Side-chain swaps in a nanobody designed against CGSHiGG_07585

The target is the UPF0149 protein CGSHiGG_07585 from Haemophilus influenzae.

Target sequence: MLISHSDLNQQLKSAGIGFNATELHGFLSGLLCGGLKDQSWLPLLYQFSNDNHAYPTGLVQPVTELYEKISQTLSDVEGFTFELGLTEDENVFAQADSLSDWANQFLLGLGLAQPKLAKEKGEIGEAVDDLQDICQLGYDEDDNEEELAEALEEIIEYVRTIAMLFYSHFNEEEIESKPVLH

Starting nanobody, numbered sequentially along the chain: QVQLVESGGGLVQPGGSLRLSCVASGFSLSSGSLSILGWFRQAPGKEREGLSLIYSSVSSLTSYSDSVKGRFTISRDNAKNTVYLQMNSLKPEDTAVYYCVALLVRGSGFKYYWGQGTQVTVSS

Predicted complex (target, then binder):
Amino acid sequence: MLISHSDLNQQLKSAGIGFNATELHGFLSGLLCGGLKDQSWLPLLYQFSNDNHAYPTGLVQPVTELYEKISQTLSDVEGFTFELGLTEDENVFAQADSLSDWANQFLLGLGLAQPKLAKEKGEIGEAVDDLQDICQLGYDEDDNEEELAEALEEIIEYVRTIAMLFYSHFNEEEIESKPVLH
Amino acid sequence: QVQLVESGGGLVQPGGSLRLSCVASGFSLSSGSLSILGWFRQAPGKEREGLSLIYSSVSSLTSYSDSVKGRFTISRDNAKNTVYLQMNSLKPEDTAVYYCVALLVRGSGFKYYWGQGTQVTVSS
Repeated sequence: MLISHSDLNQQLKSAGIGFNATELHGFLSGLLCGGLKDQSWLPLLYQFSNDNHAYPTGLVQPVTELYEKISQTLSDVEGFTFELGLTEDENVFAQADSLSDWANQFLLGLGLAQPKLAKEKGEIGEAVDDLQDICQLGYDEDDNEEELAEALEEIIEYVRTIAMLFYSHFNEEEIESKPVLH
Repeated sequence: QVQLVESGGGLVQPGGSLRLSCVASGFSLSSGSLSILGWFRQAPGKEREGLSLIYSSVSSLTSYSDSVKGRFTISRDNAKNTVYLQMNSLKPEDTAVYYCVALLVRGSGFKYYWGQGTQVTVSS
């Protein structure tokens, strides 16, 4: 059974892990979207979130189940089930901060899996540039919250979409040998 | 100052076609910063309805509401700073004010900008 966002947050915090649940989700998603397919995801996670120390045994299994769930939802070509692991706080400012946190760790994971990411051109390079802007996403707390929430929802959907774009690009075995319908 | 100016609205018979244009000023579609562009409409007595979106950066990504998918096509010309909506097979229920929108995503913030709208009337 997949651990809830709040329970994962609490366990990460209690263990002194340097990522919260959102950052963990972003990092793992970035590794997967960058095409990482081997067991190095776990040592990398320990390196960047826990000073190279393994997680407590009771946390390793729920984190592994999360990693496998993310992998499953990204591999679904329809893309309906992949979600960002953002905060459950419905406040738009908390959501915007959560998206920025997610994006920062996603880029870290993506860059670890793709060391030449900065040299990508075309639509992939444009998507990376957009995501870098989202890493520093700001807002005015005096702005209309309903309008901000509508806008943020569209930005979140864009981030979901480009994550799938990265996944397809870096994990494709070969699409050119197969007819593509419109 | 960000401005969006729509044109191309008017009266058309059912089954007809119209092409809406939206010229942007105060920002550039070629800038490299994310701009999400699109069309909304509002019919009398109804809530505003999102129709289609396109991105200044990843142009292969477009979206459509179910009510217009297959009949409407969004496109852009970054050099002309312009977004288009080609509307085919128009129906009386497409009668509405059509708004061009831009969601500018910048490090200082994110905000929707709206045009003043152009009236589309589909009537025999």

Every structure here, and every verdict on whether a swap helps, harms or leaves binding alone, is computed rather than measured.

The first variant is Ser108→Asn, in the binder's CDR3, and it ranks level with the starting design. Serine only grazes target Gly138 and Tyr139, and asparagine does the same while also brushing Asp140. Elsewhere, binder Ser63 and Tyr64 meet target Leu181, with no evident benefit. One small polar residue seems as good as the other beside this target loop, and the starting design remains the incumbent.

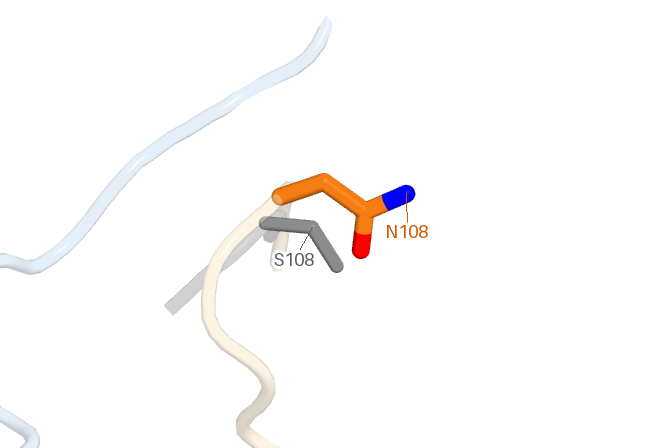
Ser108→Asn, with the old side chain in gray and the new one in orange; target residues are blue in the close-ups, but none is near enough to be drawn here. Only one of the repeated predictions is pictured each time, with dashes for its possible hydrogen bonds; only those that persist from model to model count as bonds in the text.

Ser35→Gln, in CDR1, ranks worse than the incumbent. Neither residue holds a steady contact with the target, so direct contacts do not explain the result. Binder Ser57 loses its hydrogen bond to target Tyr158 and binder Val105 leaves target Ile155, although binder Arg48 gains a salt bridge to target Glu150. The longer side chain may act indirectly, by shifting the loops around it.

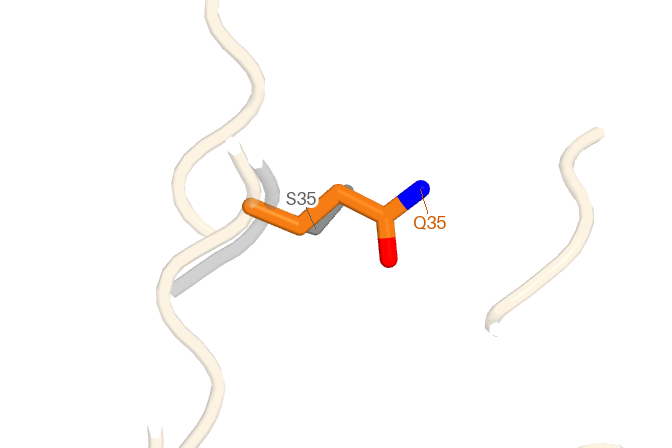
Ser35→Gln, with no target residue near enough to be drawn.

With Ser57→Lys, in CDR2, the ranking is essentially unchanged, and the swap is not kept. Serine rests against target Glu126 and hydrogen-bonds to Asp130 and Tyr158. Lysine has only a hydrogen bond from its backbone to Glu126, and forms no salt bridge despite the acidic surroundings. Binder Val58 comes away from target Glu123 and Ala127, while binder Ile36, Arg48 and Tyr55 pick up contacts, so gains and losses may cancel.

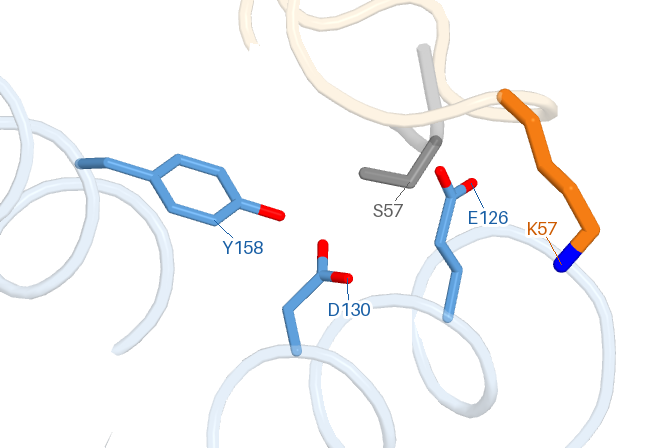
Ser57→Lys beside target Glu126, Asp130 and Tyr158.

Ser57→His/Phe110→Tyr changes CDR2 and CDR3 together and ranks far worse. Histidine stays against target Glu126 and keeps a hydrogen bond to Asp130, but lacks the one to Tyr158. Binder Phe110 sits in a hydrophobic patch of target Leu137, Leu148, Ala151, Leu152 and Ile155, and the tyrosine no longer reaches Leu152 or Ile155. Binder Val105 also loses Ile155. Poorer coverage of that patch is a plausible cause, but this variant cannot show which swap is responsible.

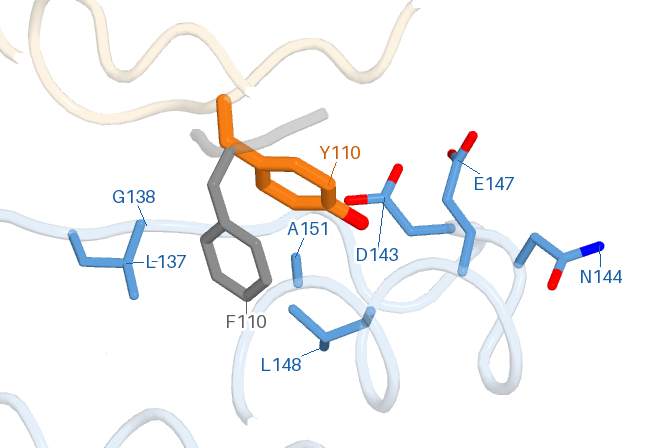
Phe110→Tyr among target residues including Leu137, Gly138, Leu148 and Ala151.

Next is Ser60→Tyr, in CDR2, which ranks worse. Serine hydrogen-bonds to target Glu123 through both its side chain and its backbone. Tyrosine gives up those bonds and lies against Glu123 and Leu165 instead, and the bond from binder Ser57 to target Tyr158 also goes. A short hydroxyl close to the backbone is well shaped to hold a carboxylate, and the ring's added surface apparently does not make up for losing it.

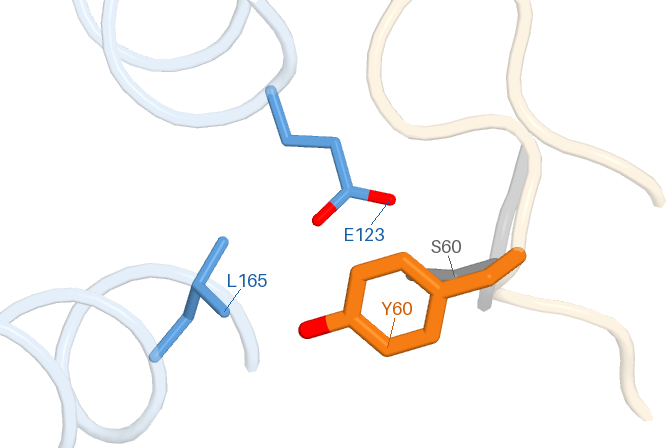
Ser60→Tyr with target Glu123 and Leu165.

The CDR3 pair Ser108→Asn/Tyr112→Arg ranks better and becomes the incumbent. Tyr112 lies against target Glu150 and Ala151. Arginine keeps the Ala151 contact and forms salt bridges with Glu147, Glu150 and Glu154, which line one face of a target helix. Binder Asn108 only skims target Tyr139, and that swap made no difference alone, so the gain most likely comes from putting a positive charge among the glutamates. The bond from binder Ser57 to target Tyr158 is lost here too, which suggests it is dispensable. Both swaps carry forward.

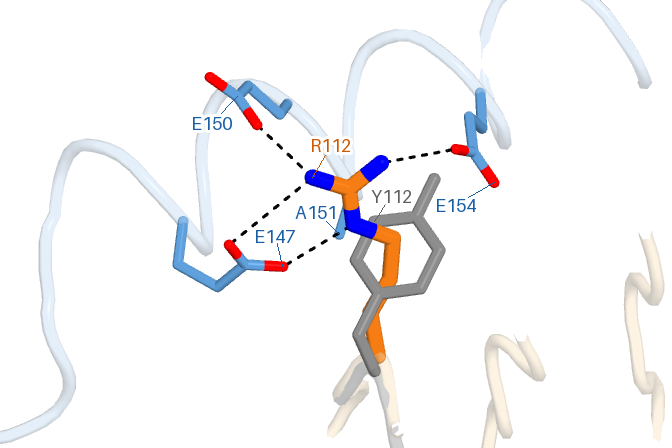
Tyr112→Arg with target Glu147, Glu150, Ala151 and Glu154.

Ile36→Lys/Asn108→Tyr, in CDR1 and CDR3, ranks far worse than the new incumbent. Before the swaps, binder Ile36 touches the hydrophobic target Ile155, and binder Asn108 has little contact. Afterwards the binder cannot be placed on the target with confidence, so there are no new contacts to interpret. Burying a charge where isoleucine sat could be costly, though the tyrosine may share the blame.

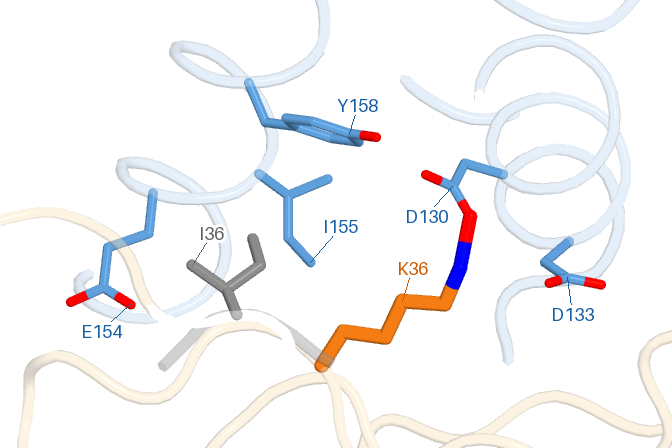
Ile36→Lys with target Asp130, Asp133, Glu154, Ile155 and Tyr158.

Phe110→Tyr, now alone, ranks about the same as the incumbent, and phenylalanine stays. This time the ring retains the whole hydrophobic patch, including target Leu152 and Ile155. It also touches target Tyr139, offers its hydroxyl to the backbone of Leu148, and pairs backbone to backbone with Gly138. Either aromatic seems acceptable when fully seated, with the hydroxyl's bond perhaps just repaying the cost of removing it from water. That casts suspicion on His57, or on the combination, in the earlier double swap, although the background has since changed.

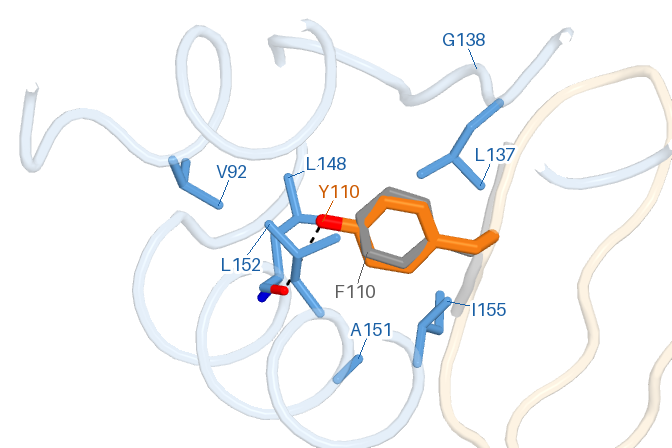
Phe110→Tyr with target residues including Leu137, Gly138, Leu148, Ala151, Leu152 and Ile155.

A variant with Tyr55→Asn/Arg112→Asn, in CDR2 and CDR3, ranks worse. Binder Asn55 remains against target Tyr158, as the tyrosine did, and adds a hydrogen bond to it. Binder Asn112 still touches target Ala151, but the salt bridges to the glutamates give way to a neutral hydrogen bond with Glu154. The lost charge is the likelier explanation and agrees with the earlier gain from arginine, though the two swaps are not separated.

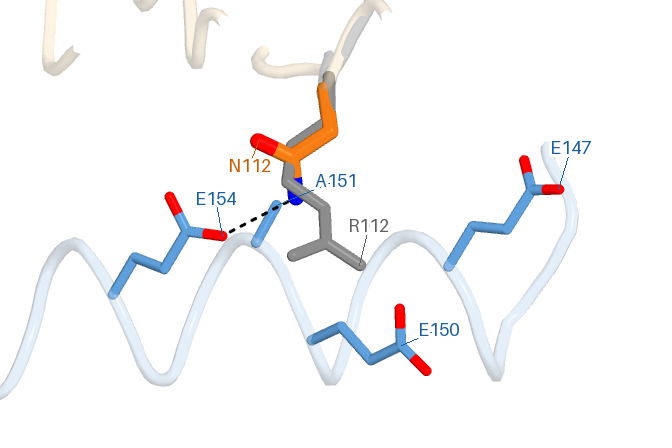
Arg112→Asn with target Glu147, Glu150, Ala151 and Glu154.

Leu34→His/Gly109→Thr, in CDR1 and CDR3, ranks far worse. In the incumbent, Leu34 nestles among target Asp130, Ile134 and Tyr158 and its backbone bonds to Asp133, while binder Gly109 only grazes target Gly138 and Tyr139. No reliable arrangement of the complex emerges for the variant. A polar ring may fit the leucine's site badly, or threonine may strain a loop shape that glycine allows, and this result cannot distinguish the two.

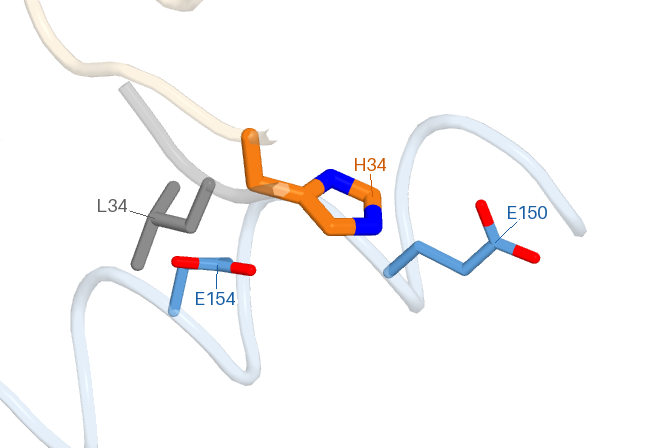
Leu34→His near target Glu150 and Glu154, with the old binder laid onto the new pose.

Tyr55→Ile, in CDR2, ranks slightly better and is carried forward. Isoleucine keeps the contact with target Tyr158 and also reaches Leu181, near the target's C-terminus. Binder Leu61 now joins it on Tyr158, and binder Ile36 moves from target Ile155 to Glu154. Against that, binder Leu34 loses its hold on target Asp133 and Ile134. A compact aliphatic residue may let CDR2 close more neatly around the target's ring, but the contact changes are mixed and the margin is small.

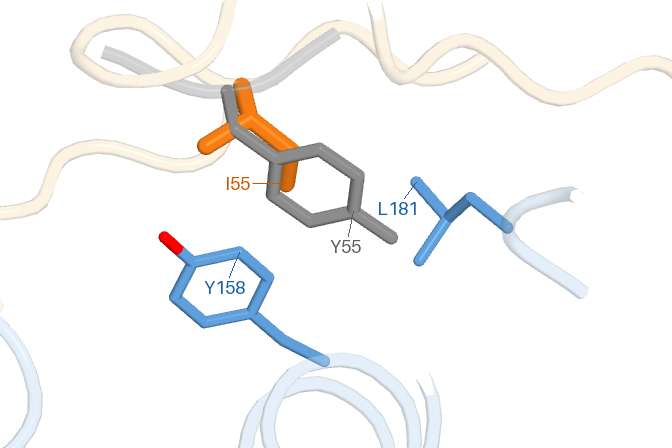
Tyr55→Ile with target Tyr158 and Leu181.

On this incumbent, the CDR1 swap Ile36→Arg ranks far worse. Isoleucine rests against target Glu154, which might seem a natural partner for arginine, yet the variant yields no trustworthy placement on the target. Both variants with a long cation at position 36 have now fared badly, and here no second swap is involved. The position probably has room only for a compact, uncharged side chain, however many acids lie nearby.

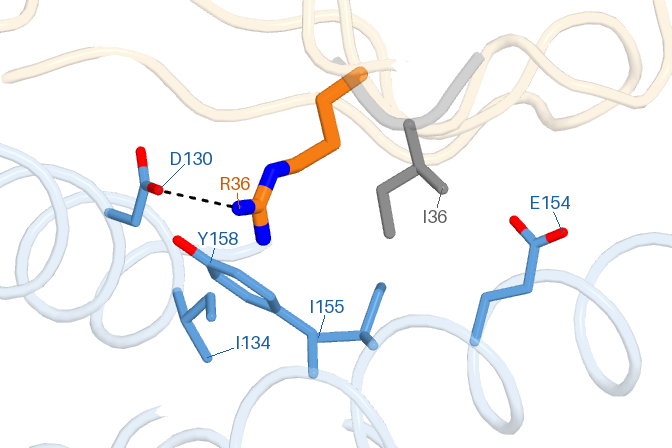
Ile36→Arg with target Asp130, Ile134, Glu154, Ile155 and Tyr158.

Gly109→Ile, in CDR3, ranks better and takes over as the incumbent. Where glycine hardly meets target Gly138 and Tyr139, isoleucine lies firmly against them. Its neighbours settle along the same stretch, with binder Asn108 reaching target Gln136 and binder Val105 moving from target Ile155 to Leu137. Binder Leu34 also regains its backbone bond to target Asp133. The nonpolar side chain appears to fill unused space against the target loop. Since a branched residue is tolerated at 109, His34 becomes the stronger suspect in the earlier pair with Thr109.

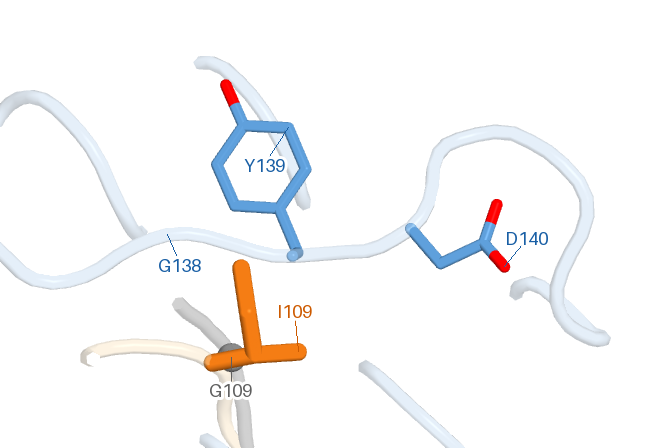
Gly109→Ile with target Gly138, Tyr139 and Asp140.

Back in CDR2, Ser60→Arg ranks worse. Arginine replaces serine's hydrogen bonds to target Glu123 with a salt bridge, and engages the target's tail at Ser177, Pro179 and Val180. Binder Ser56 and Ser57 gain bonds to target Glu126, but Ser57 loses target Asp130 and binder Val58 leaves target Glu123 and Ala127. Contacts with a probably flexible tail seem a poor trade for the original seating on the helix. As with tyrosine, a large residue here forfeits the close hydrogen bonding that serine provides.

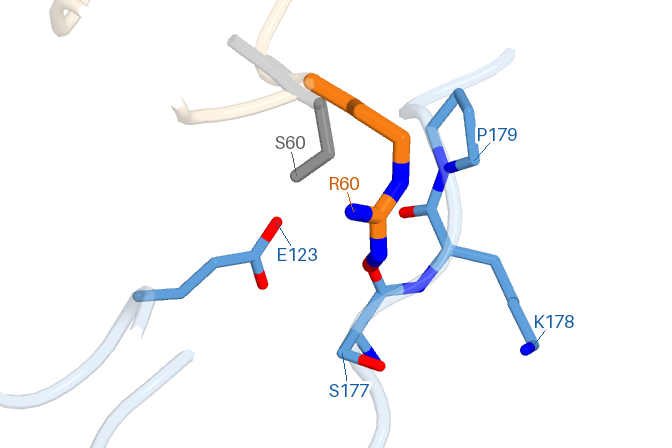
Ser60→Arg with target Glu123, Ser177, Lys178 and Pro179.

Ile109→Leu/Arg112→Tyr, both in CDR3, ranks far worse. Leucine covers target Gly138 and Tyr139 much as isoleucine does. Tyrosine returns to its original contacts with target Glu150 and Ala151, so the salt bridges at this position disappear, along with a hydrogen bond from binder Trp114 to target Glu147. The contacts point to the missing arginine, in line with the other variants at 112, though a cost from leucine cannot be excluded.

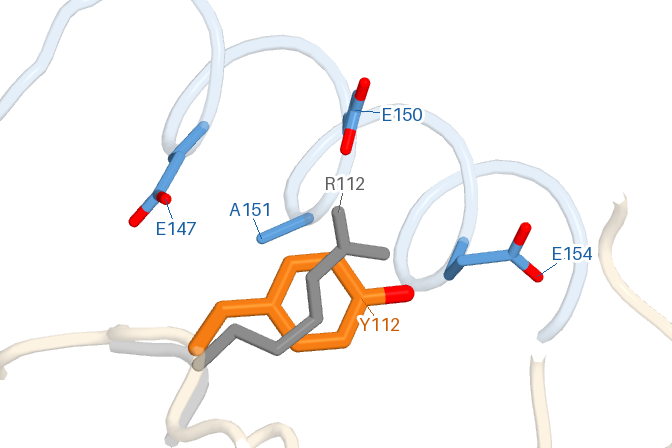
Arg112→Tyr with target Glu147, Glu150, Ala151 and Glu154.

The single CDR3 swap Val105→Asn ranks far worse. Valine touches target Leu137 in the incumbent and Ile155 in earlier designs, both part of the patch that holds binder Phe110. With asparagine, the modelled complex is too uncertain to read contacts from. The two residues are similar in size, so the likely problem is a polar amide in hydrophobic surroundings, although a change in loop shape is also possible.

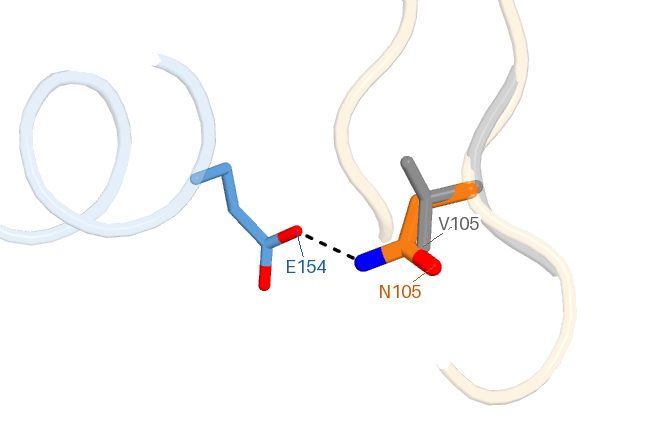
Val105→Asn near target Glu154, with the old binder superimposed on the new pose.

Leu34→Phe, in CDR1, also ranks far worse. Leucine fits among target Asp130, Ile134 and Tyr158 with its backbone bonded to Asp133, whereas the phenylalanine variant finds no dependable position on the target. Hydrophobicity alone is evidently not enough here. Taken with the histidine variant, the result suggests a site that accommodates leucine but not a rigid, flat ring.

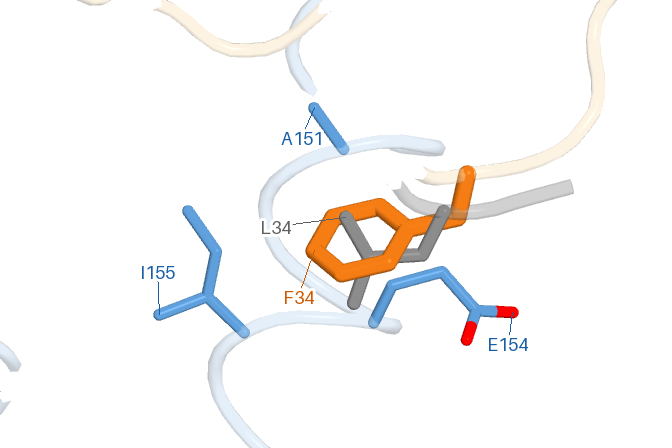
Leu34→Phe near target Ala151, Glu154 and Ile155, with the old binder superimposed on the new pose.

The best design overall is the incumbent carrying Tyr55→Ile/Ser108→Asn/Gly109→Ile/Tyr112→Arg. It ranks far better than the starting nanobody, and its interface is predicted with confidence.

Final sequence: QVQLVESGGGLVQPGGSLRLSCVASGFSLSSGSLSILGWFRQAPGKEREGLSLIISSVSSLTSYSDSVKGRFTISRDNAKNTVYLQMNSLKPEDTAVYYCVALLVRGNIFKRYWGQGTQVTVSS

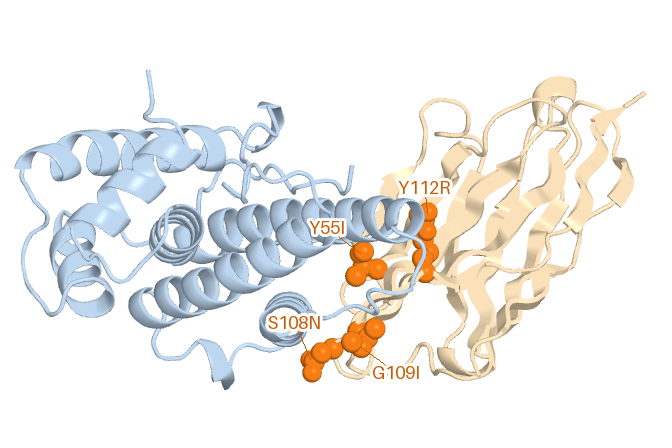
The whole final complex, with the target in pale blue, the binder in pale orange and the side chains that differ from the start as orange spheres.

Against this target, the predictions favor a CDR3 that covers a hydrophobic patch and places positive charge beside it. Binder position 110 suits an aromatic ring, phenylalanine or tyrosine, seated among target Leu137, Leu148, Ala151, Leu152 and Ile155, with nonpolar binder Leu103 and Val105 alongside. Isoleucine is preferred to glycine at 109, where it covers target Gly138 and Tyr139. Arginine is the favored residue at 112, within reach of target Glu147, Glu150 and Glu154, and binder Lys111 pairs with target Asp143 in the final model. Serine and asparagine rank alike at 108.

In the other loops, the predictions favor compact side chains. Binder Leu34, Ile55 and Leu61 gather around target Tyr158, with only a slight preference for isoleucine over tyrosine at 55, and binder Ile36 rests on target Glu154. Binder Ser60 hydrogen-bonds to target Glu123, and binder Ser57 to target Asp130, though lysine is tolerated at 57.

The changes to avoid, for predicted binding, are rings at binder position 34, glutamine at 35, long cations at 36, bulky residues at 60, a polar amide at 105 and, judging from paired swaps, loss of the charge at 112. Although this face of the target is rich in acids, added positive charge is favored only at 112 among the positions tried, where it reaches the glutamates while keeping the nonpolar contact with target Ala151.